Designing a minibinder against a radical SAM core domain protein

A leucine on one of the target's helices offers a hydrophobic foothold, with an isoleucine and a methionine beside it and a strand edge nearby. The target is a radical SAM core domain-containing protein from a marine sediment metagenome, and the binder has 72 residues. Every structure and outcome here is a prediction of the interface, and none comes from the laboratory.

Target: MTQSKLSVAEIFGPTLQGEGALAGQKTMFIRFAYCDGAGGGWCRWCDSLYAVDPKNRSEWQFLDAQEVFDIVDLMAAEGCKHVTLTGGNPALYELGGLVKLLRSSRYTTHVETQGTVFRPWLLGCTTVTVSPKPPSAGECDVIRFMQFMEAMMNPMYPSRRLICKIVVDPSRDDDYDFARRIFSQYPRNVEKYLSALTLLTDDCGTLLERYRRLADRVVADPDFQDVGVLPQLHVVLWGHGRGV

Starting binder: EEPIDLSKEYFILTSWESHKRLVEEYKKNGATSFAARVKKSVDENGQKSLTFAKRILFENGEEKEINVKLIL

At the start, the binder's first helix lies against the target's Leu74, and its second strand pairs with the backbone of the target's Ile11 and Gly13. Each variant is made from, and compared with, the best design so far, called the template. Changes are always in the binder.

1. What happens with Q47E, F52Y and I71K together? On the binder's third strand, Phe52 rests against the target's Leu74 and Met75, while binder Gln47 and Ile71 have no lasting contact. The variant is expected to reduce affinity. It cannot be placed reliably on the target. A hydroxyl may be unwelcome in that hydrophobic patch, but the other changes could matter too.

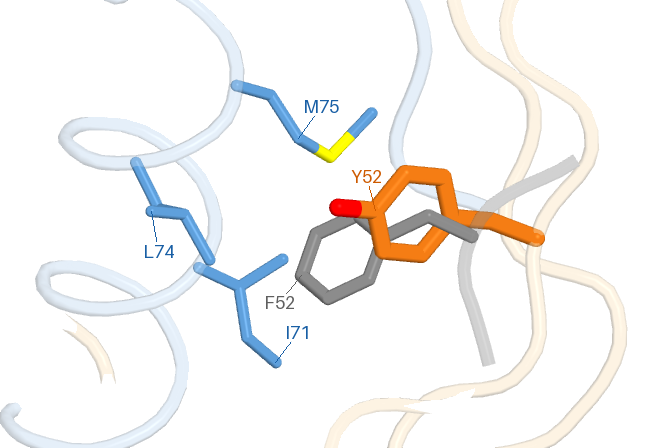
F52Y beside the target's Ile71, Leu74 and Met75, with the old side chain gray, the new one orange and target residues blue. These views use one predicted model apiece and draw its polar contacts as dashes; a bond that most other predictions lack is treated as absent in the text.

2. How does the binder take A36V with L50T? Ala36, on the second strand, hydrogen-bonds backbone to backbone with the target's Gly13, and Leu50, on the third, touches the target's Ile71. Lower affinity is predicted, with an uncertain binding position. Threonine, smaller and more polar than leucine, may cover that isoleucine poorly, though its effect is not isolated.

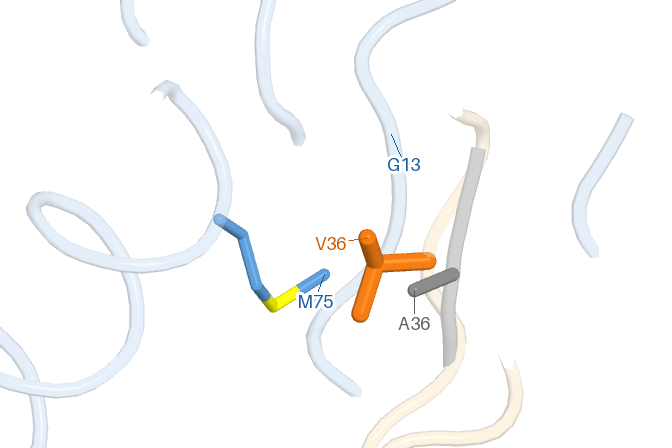
A36V laid onto the template's pose, near the target's Gly13 and Met75.

3. Where do K27R and S33E lead? Lys27, on the first helix, hydrogen-bonds to the backbone of the target's Ala77; Ser33, on the second strand, has no regular partner. This pair is expected to reduce affinity. No dependable arrangement emerges, so the contacts cannot explain why.

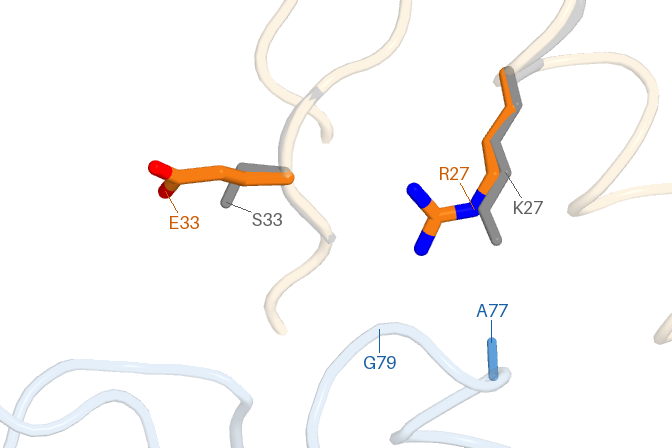
K27R and S33E laid onto the template's pose, near the target's Ala77 and Gly79.

4. What about H19L, K20R and A36V? On the first helix, His19 leans on the target's Leu74 and Lys20 has no persistent contact, while Ala36 pairs with the target's Gly13. Predicted affinity stays about the same, and the template is kept. The placement is doubtful, so we cannot tell harmless changes from ones that cancel.

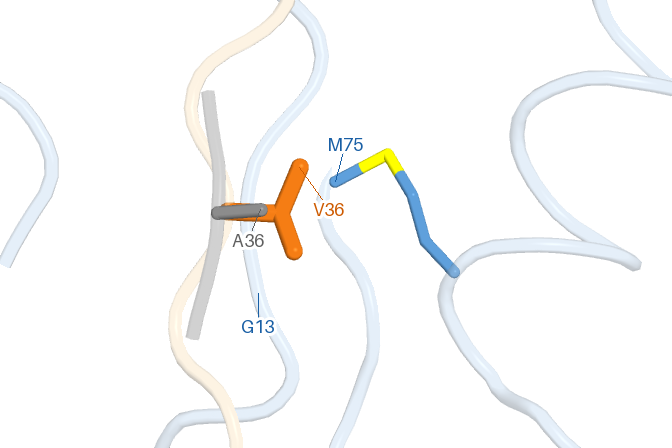
A36V laid onto the template's pose, with the target's Gly13 and Met75.

5. Does the charge reversal K20E matter? Lys20 holds no steady contact with the target. This lone change is expected to reduce affinity, and the pose is unresolved. The facing target helix carries Asp70 and Asp73, with Glu78 just beyond, so repulsion is a reasonable inference.

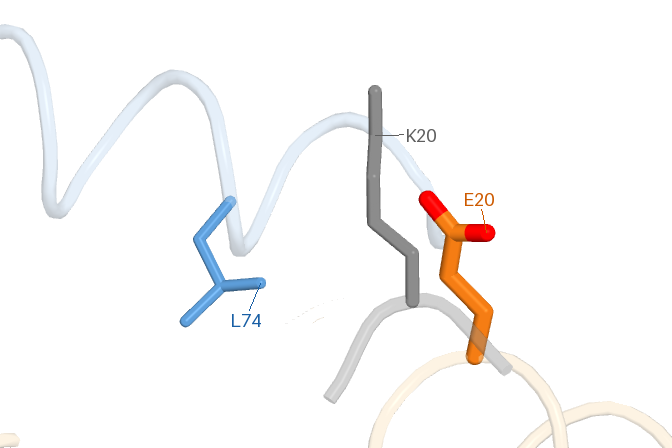
K20E near the target's Leu74.

6. What follows from S18E and A35L? Ser18, on the first helix, has no stable partner, and Ala35, on the second strand, only grazes the target's Gly13 and Pro14. The prediction is for weaker binding, without a trustworthy pose. Leucine might crowd the target's backbone, or the added glutamate might suit this acidic surface badly.

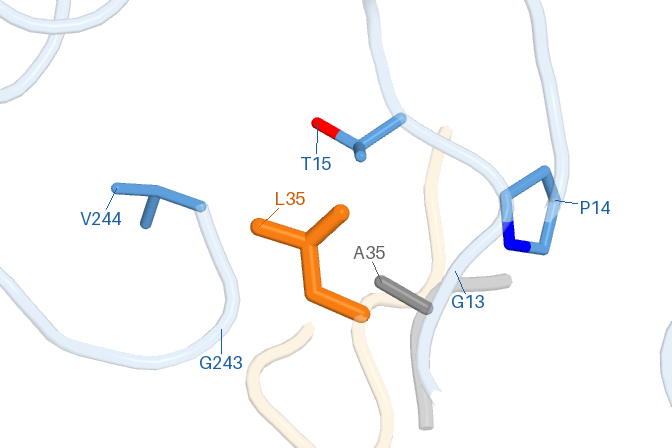
A35L among the target's Gly13, Pro14, Thr15, Gly243 and Val244.

7. How do A36W, V38L and F52L fare? Ala36 pairs with the target's Gly13. Val38 bonds through its backbone to the target's Ile11 and Gln61 and nestles among Ile11, Ile71 and Met75, while Phe52 covers the target's Leu74 and Met75. Together the changes are expected to reduce affinity. No clear pose is found; larger side chains on the second strand could hold it away from its partner.

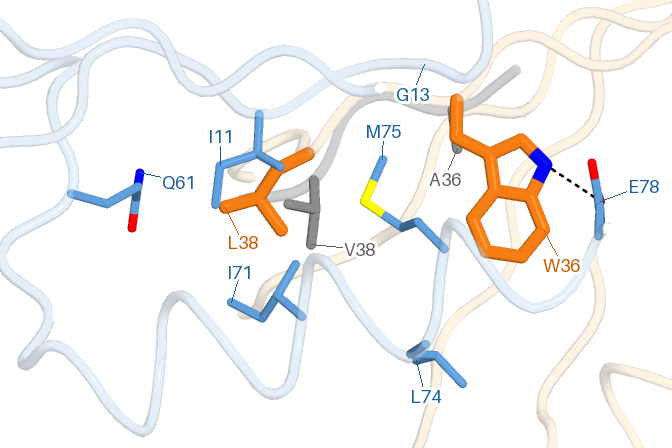
V38L and A36W with the target's Ile11, Gly13, Gln61, Ile71 and Met75.

8. What do R37F, K39R and F52Y do? On the second strand, Arg37 forms a salt bridge with the target's Glu10 and lies against Phe12, and Lys39 brushes the target's Gln61. Phe52 meets the target's Leu74 and Met75. Affinity is predicted to fall, and the placement is unreliable. Phenylalanine cannot keep the salt bridge, but F52Y, shared with the first variant, is also a suspect.

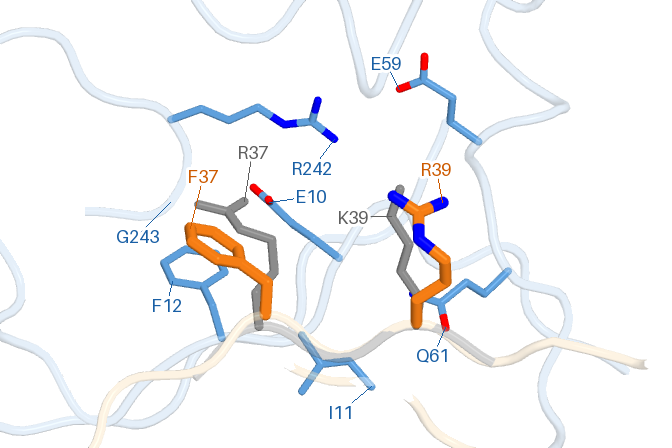
R37F and K39R laid onto the template's pose, near the target's Glu10, Phe12, Glu59 and Gln61.

9. And K20R, A35S and K40T? Lys20 lacks a lasting partner, and Ala35 skims the target's Gly13 and Pro14. Lys40, on the second strand, bonds through its backbone to the target's Gln61, touches Leu63 and forms a salt bridge with Glu67. The variant is expected to leave affinity roughly unchanged, so the template stays. Threonine cannot form that bridge, but with the pose uncertain, we cannot say whether anything compensates.

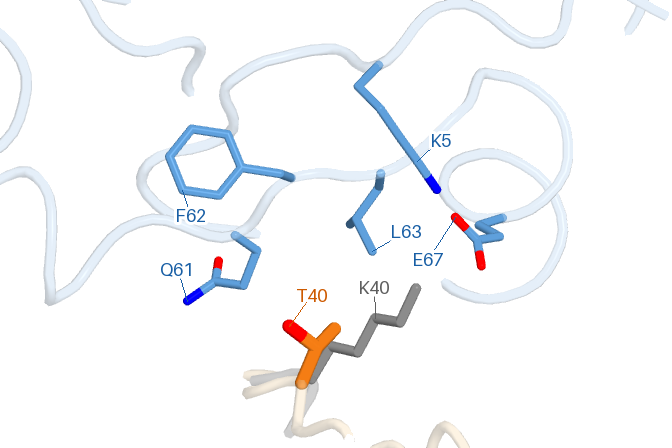
K40T near the target's Lys5, Gln61, Leu63 and Glu67.

10. What does R37P do on its own? Arg37 engages the target's Glu10 and Phe12 from the middle of the pairing strand. Proline is expected to reduce affinity, and the binder finds no definite position. Besides removing the charge, proline lacks a backbone NH and fits poorly in strands, which probably disturbs the pairing.

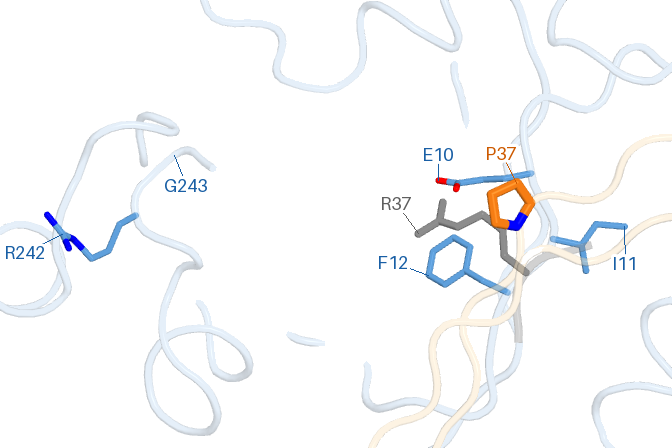
R37P beside the target's Glu10, Ile11 and Phe12.

11. What comes of K27Y, T32R and A35S? Lys27 bonds to the backbone of the target's Ala77, Thr32 on the second strand has no steady partner, and Ala35 lightly touches the target's Gly13 and Pro14. The combination is expected to enhance affinity and becomes the template. Tyr27 lies against the target's Ala77 and hydrogen-bonds to the backbone of Met75, Arg32 rests on the target's Trp238, and Ser35 bonds to the target's Glu10.

The pose also shifts. Binder Val23 now reaches the target's Leu74, binder Ser33 meets Gly13 and Pro14, and Arg37 loses its bridge to the target's Glu10. The strand pairing slides by two residues, so binder Phe34 takes over the target's Gly13 from Ala36, and Ala36 takes over Ile11 from Val38. The new side chains may anchor this register, but none earns the credit alone.

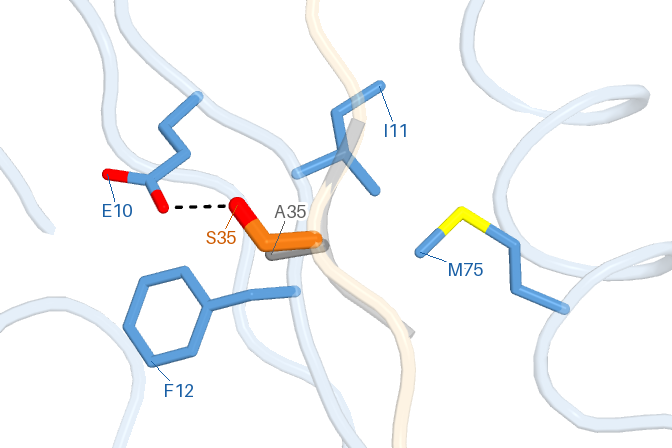
A35S, with the old binder laid onto the new pose, near the target's Glu10, Ile11, Phe12 and Met75.

12. What does A36V do in this setting? Ala36 now pairs with the target's Ile11 and touches Met75. Predicted affinity rises, and the change is carried forward. Valine keeps those contacts, while Arg32 gains a hydrogen bond to the target's Thr15 and Val38 a backbone bond to the target's Gln61. Valine favors strands and probably fills this hydrophobic spot more fully. The earlier variants containing it had other changes and came from a template in the old register.

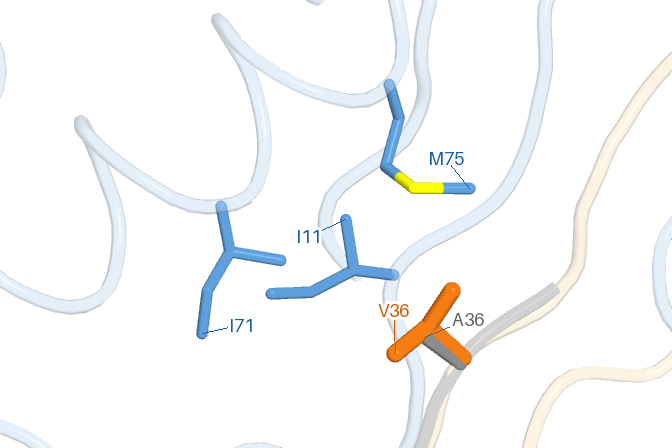
A36V with the target's Ile11, Ile71 and Met75.

13. How about H19F, Y27H and F34L? His19 touches the target's Leu74. Tyr27 lies on the target's Pro14 and Ala77 and bonds to the backbone of Met75, and Phe34 pairs with the target's Gly13 and touches Met75. This variant is expected to reduce affinity sharply, and it has no reliable pose. Histidine may be too short to replace tyrosine's bond, and leucine may cover the methionine less well.

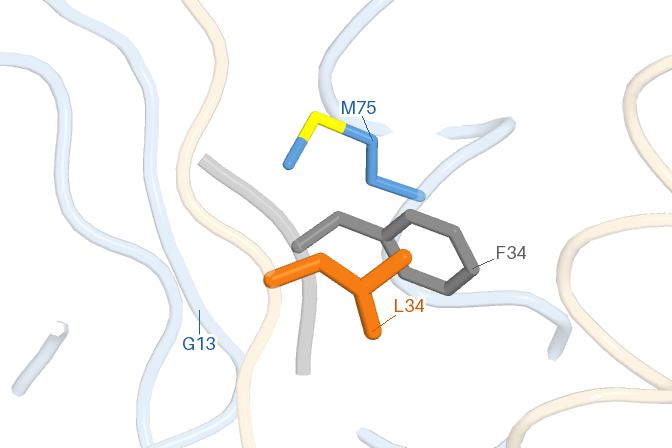
F34L beside the target's Gly13 and Met75.

14. What results from Y27W, K39Q and R55K? Tyr27 has the same contacts as before, Lys39 grazes the target's Ser58, and Arg55, on the third strand, bonds to the backbone of the target's Arg242. A large loss of affinity is predicted, with no settled placement. Both steep declines replace Tyr27, suggesting that its shape and hydroxyl matter, although neither variant isolates it.

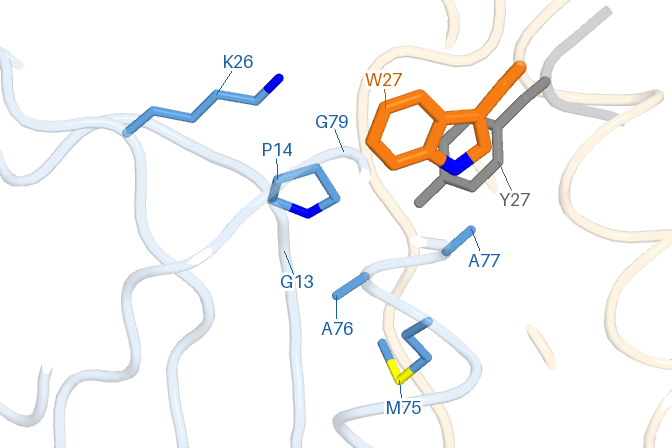
Y27W among the target's Gly13, Pro14, Met75, Ala76 and Ala77.

15. What happens with two aromatics, R37F and K39F? Arg37 now forms a salt bridge and a hydrogen bond with the target's Glu59, but sits near the like charge of the target's Arg242. Lys39 just reaches the target's Ser58. Little change in affinity is expected, and the template stands. Phe37 lies along the target's Glu59, Trp60 and Gln61, Phe39 finds no lasting partner, and Val36 gains contact with the target's Ile11. New packing and relief from repulsion may offset the lost bridge.

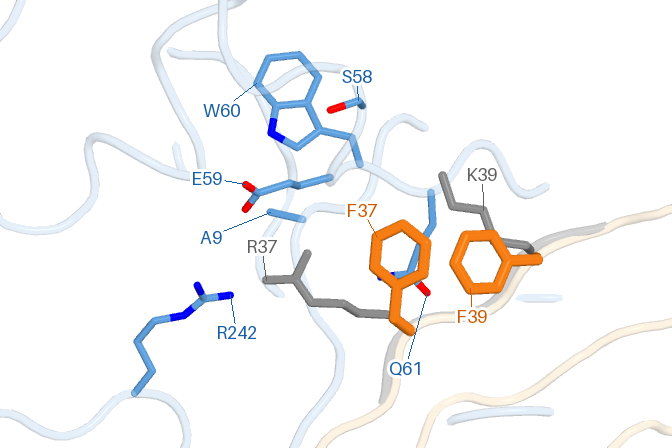
R37F and K39F near the target's Ser58, Glu59, Trp60, Gln61 and Arg242.

16. Where do R37V and K54Y take the design? Arg37 lies between the target's Glu59 and Arg242, and Lys54, on the third strand, brushes the target's Leu74. The pair is expected to enhance affinity, giving a new template. Yet Val37 only skims the target's Ala9 and Glu59, and Tyr54 only skims Leu74 and Met75. Tyrosine may suit that hydrophobic edge, but such faint contacts do not explain the gain.

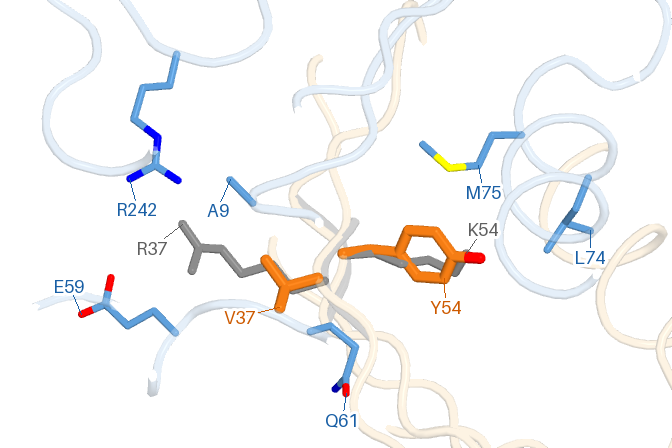
R37V and K54Y with the target's Ala9, Glu59, Leu74, Met75 and Arg242.

17. What is the effect of K20Q and S33A? Lys20 now rests on the target's Leu74, and Ser33 on the target's Gly13 and Pro14. Binding is predicted to weaken. Gln20 keeps its contact, but Ala33 retains only Pro14. Arg32 loses its bond to the target's Thr15, although Ser35 regains one to the target's Glu10. Less positive charge near the acidic helix, or a looser strand end, could be responsible.

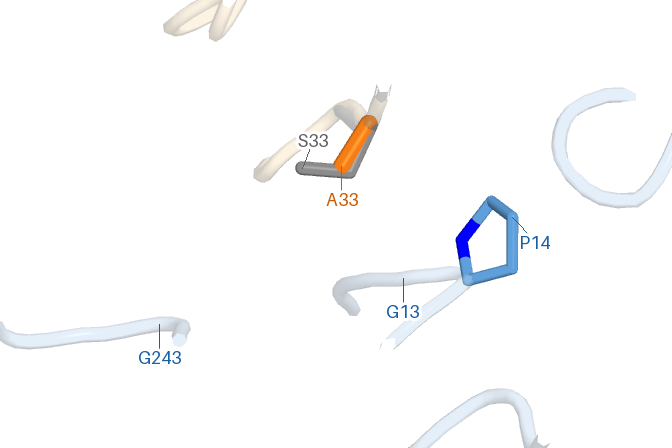
S33A near the target's Gly13, Pro14 and Gly243.

18. What do K20R, V37R and E59I bring? Lys20 touches the target's Leu74, Val37 grazes the target's Ala9 and Glu59, and the binder's own Glu59, in a loop, has no regular partner. The variant is expected to enhance affinity and is adopted. Arg20 keeps the leucine contact and adds salt bridges to the target's Asp73 and Glu78. Arg37 again bridges to the target's Glu59 near Arg242, Ile59 makes no lasting contact, and binder Lys40 comes near the target's like-charged Lys5. Arg20's bridges are a plausible cause, though unisolated, and earlier variants with K20R showed no gain before the pose shifted.

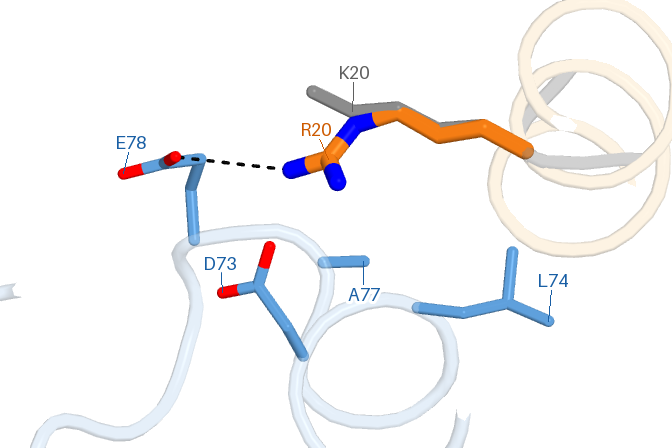
K20R with the target's Asp73, Leu74, Ala77 and Glu78.

This last template is the best design overall. It carries K20R, K27Y, T32R, A35S, A36V, K54Y and E59I, has a confidently modelled interface, and is predicted to bind far more strongly than the start.

Final binder: EEPIDLSKEYFILTSWESHRRLVEEYYKNGARSFSVRVKKSVDENGQKSLTFAYRILFINGEEKEINVKLIL

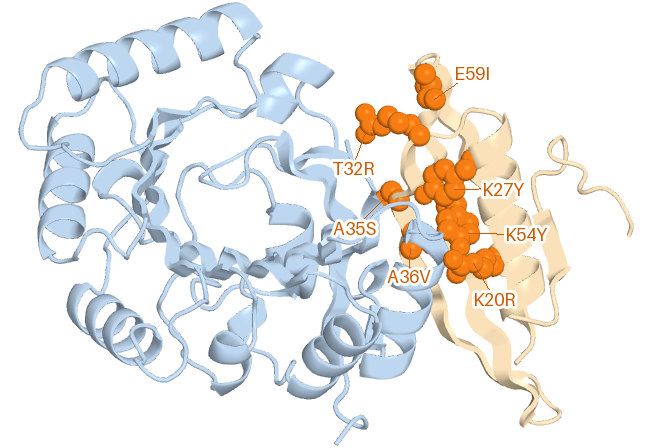
The final complex, with the target pale blue, the binder pale orange and side chains that differ from the start as orange spheres.

So what does this target want? The predictions favor a strand that pairs binder Phe34 and Val36 with the target's Gly13 and Ile11, with a compact, branched hydrophobic side chain at position 36. They favor covering the target's Ile71, Leu74 and Met75 with nonpolar and aromatic side chains, here Trp16, His19, Val23, Val36, Val38 and Phe52. Tyrosine at binder position 27 supplies a ring for the target's Pro14 and Ala77 and a hydroxyl for the backbone of Met75.

Around that core, the favored design uses long, positive side chains: Arg20 for the target's Asp73 and Glu78, Arg32 for Thr15 and Trp238, Lys40 for Glu67, and Arg55 for the backbone of Arg242. Binder position 37, between opposite target charges, accepts arginine, valine or phenylalanine in the combinations tried. The predictions argue against glutamate at position 20 and proline in the pairing strand, both tested alone in the starting design, and less directly against replacing Tyr27 or putting tyrosine at position 52.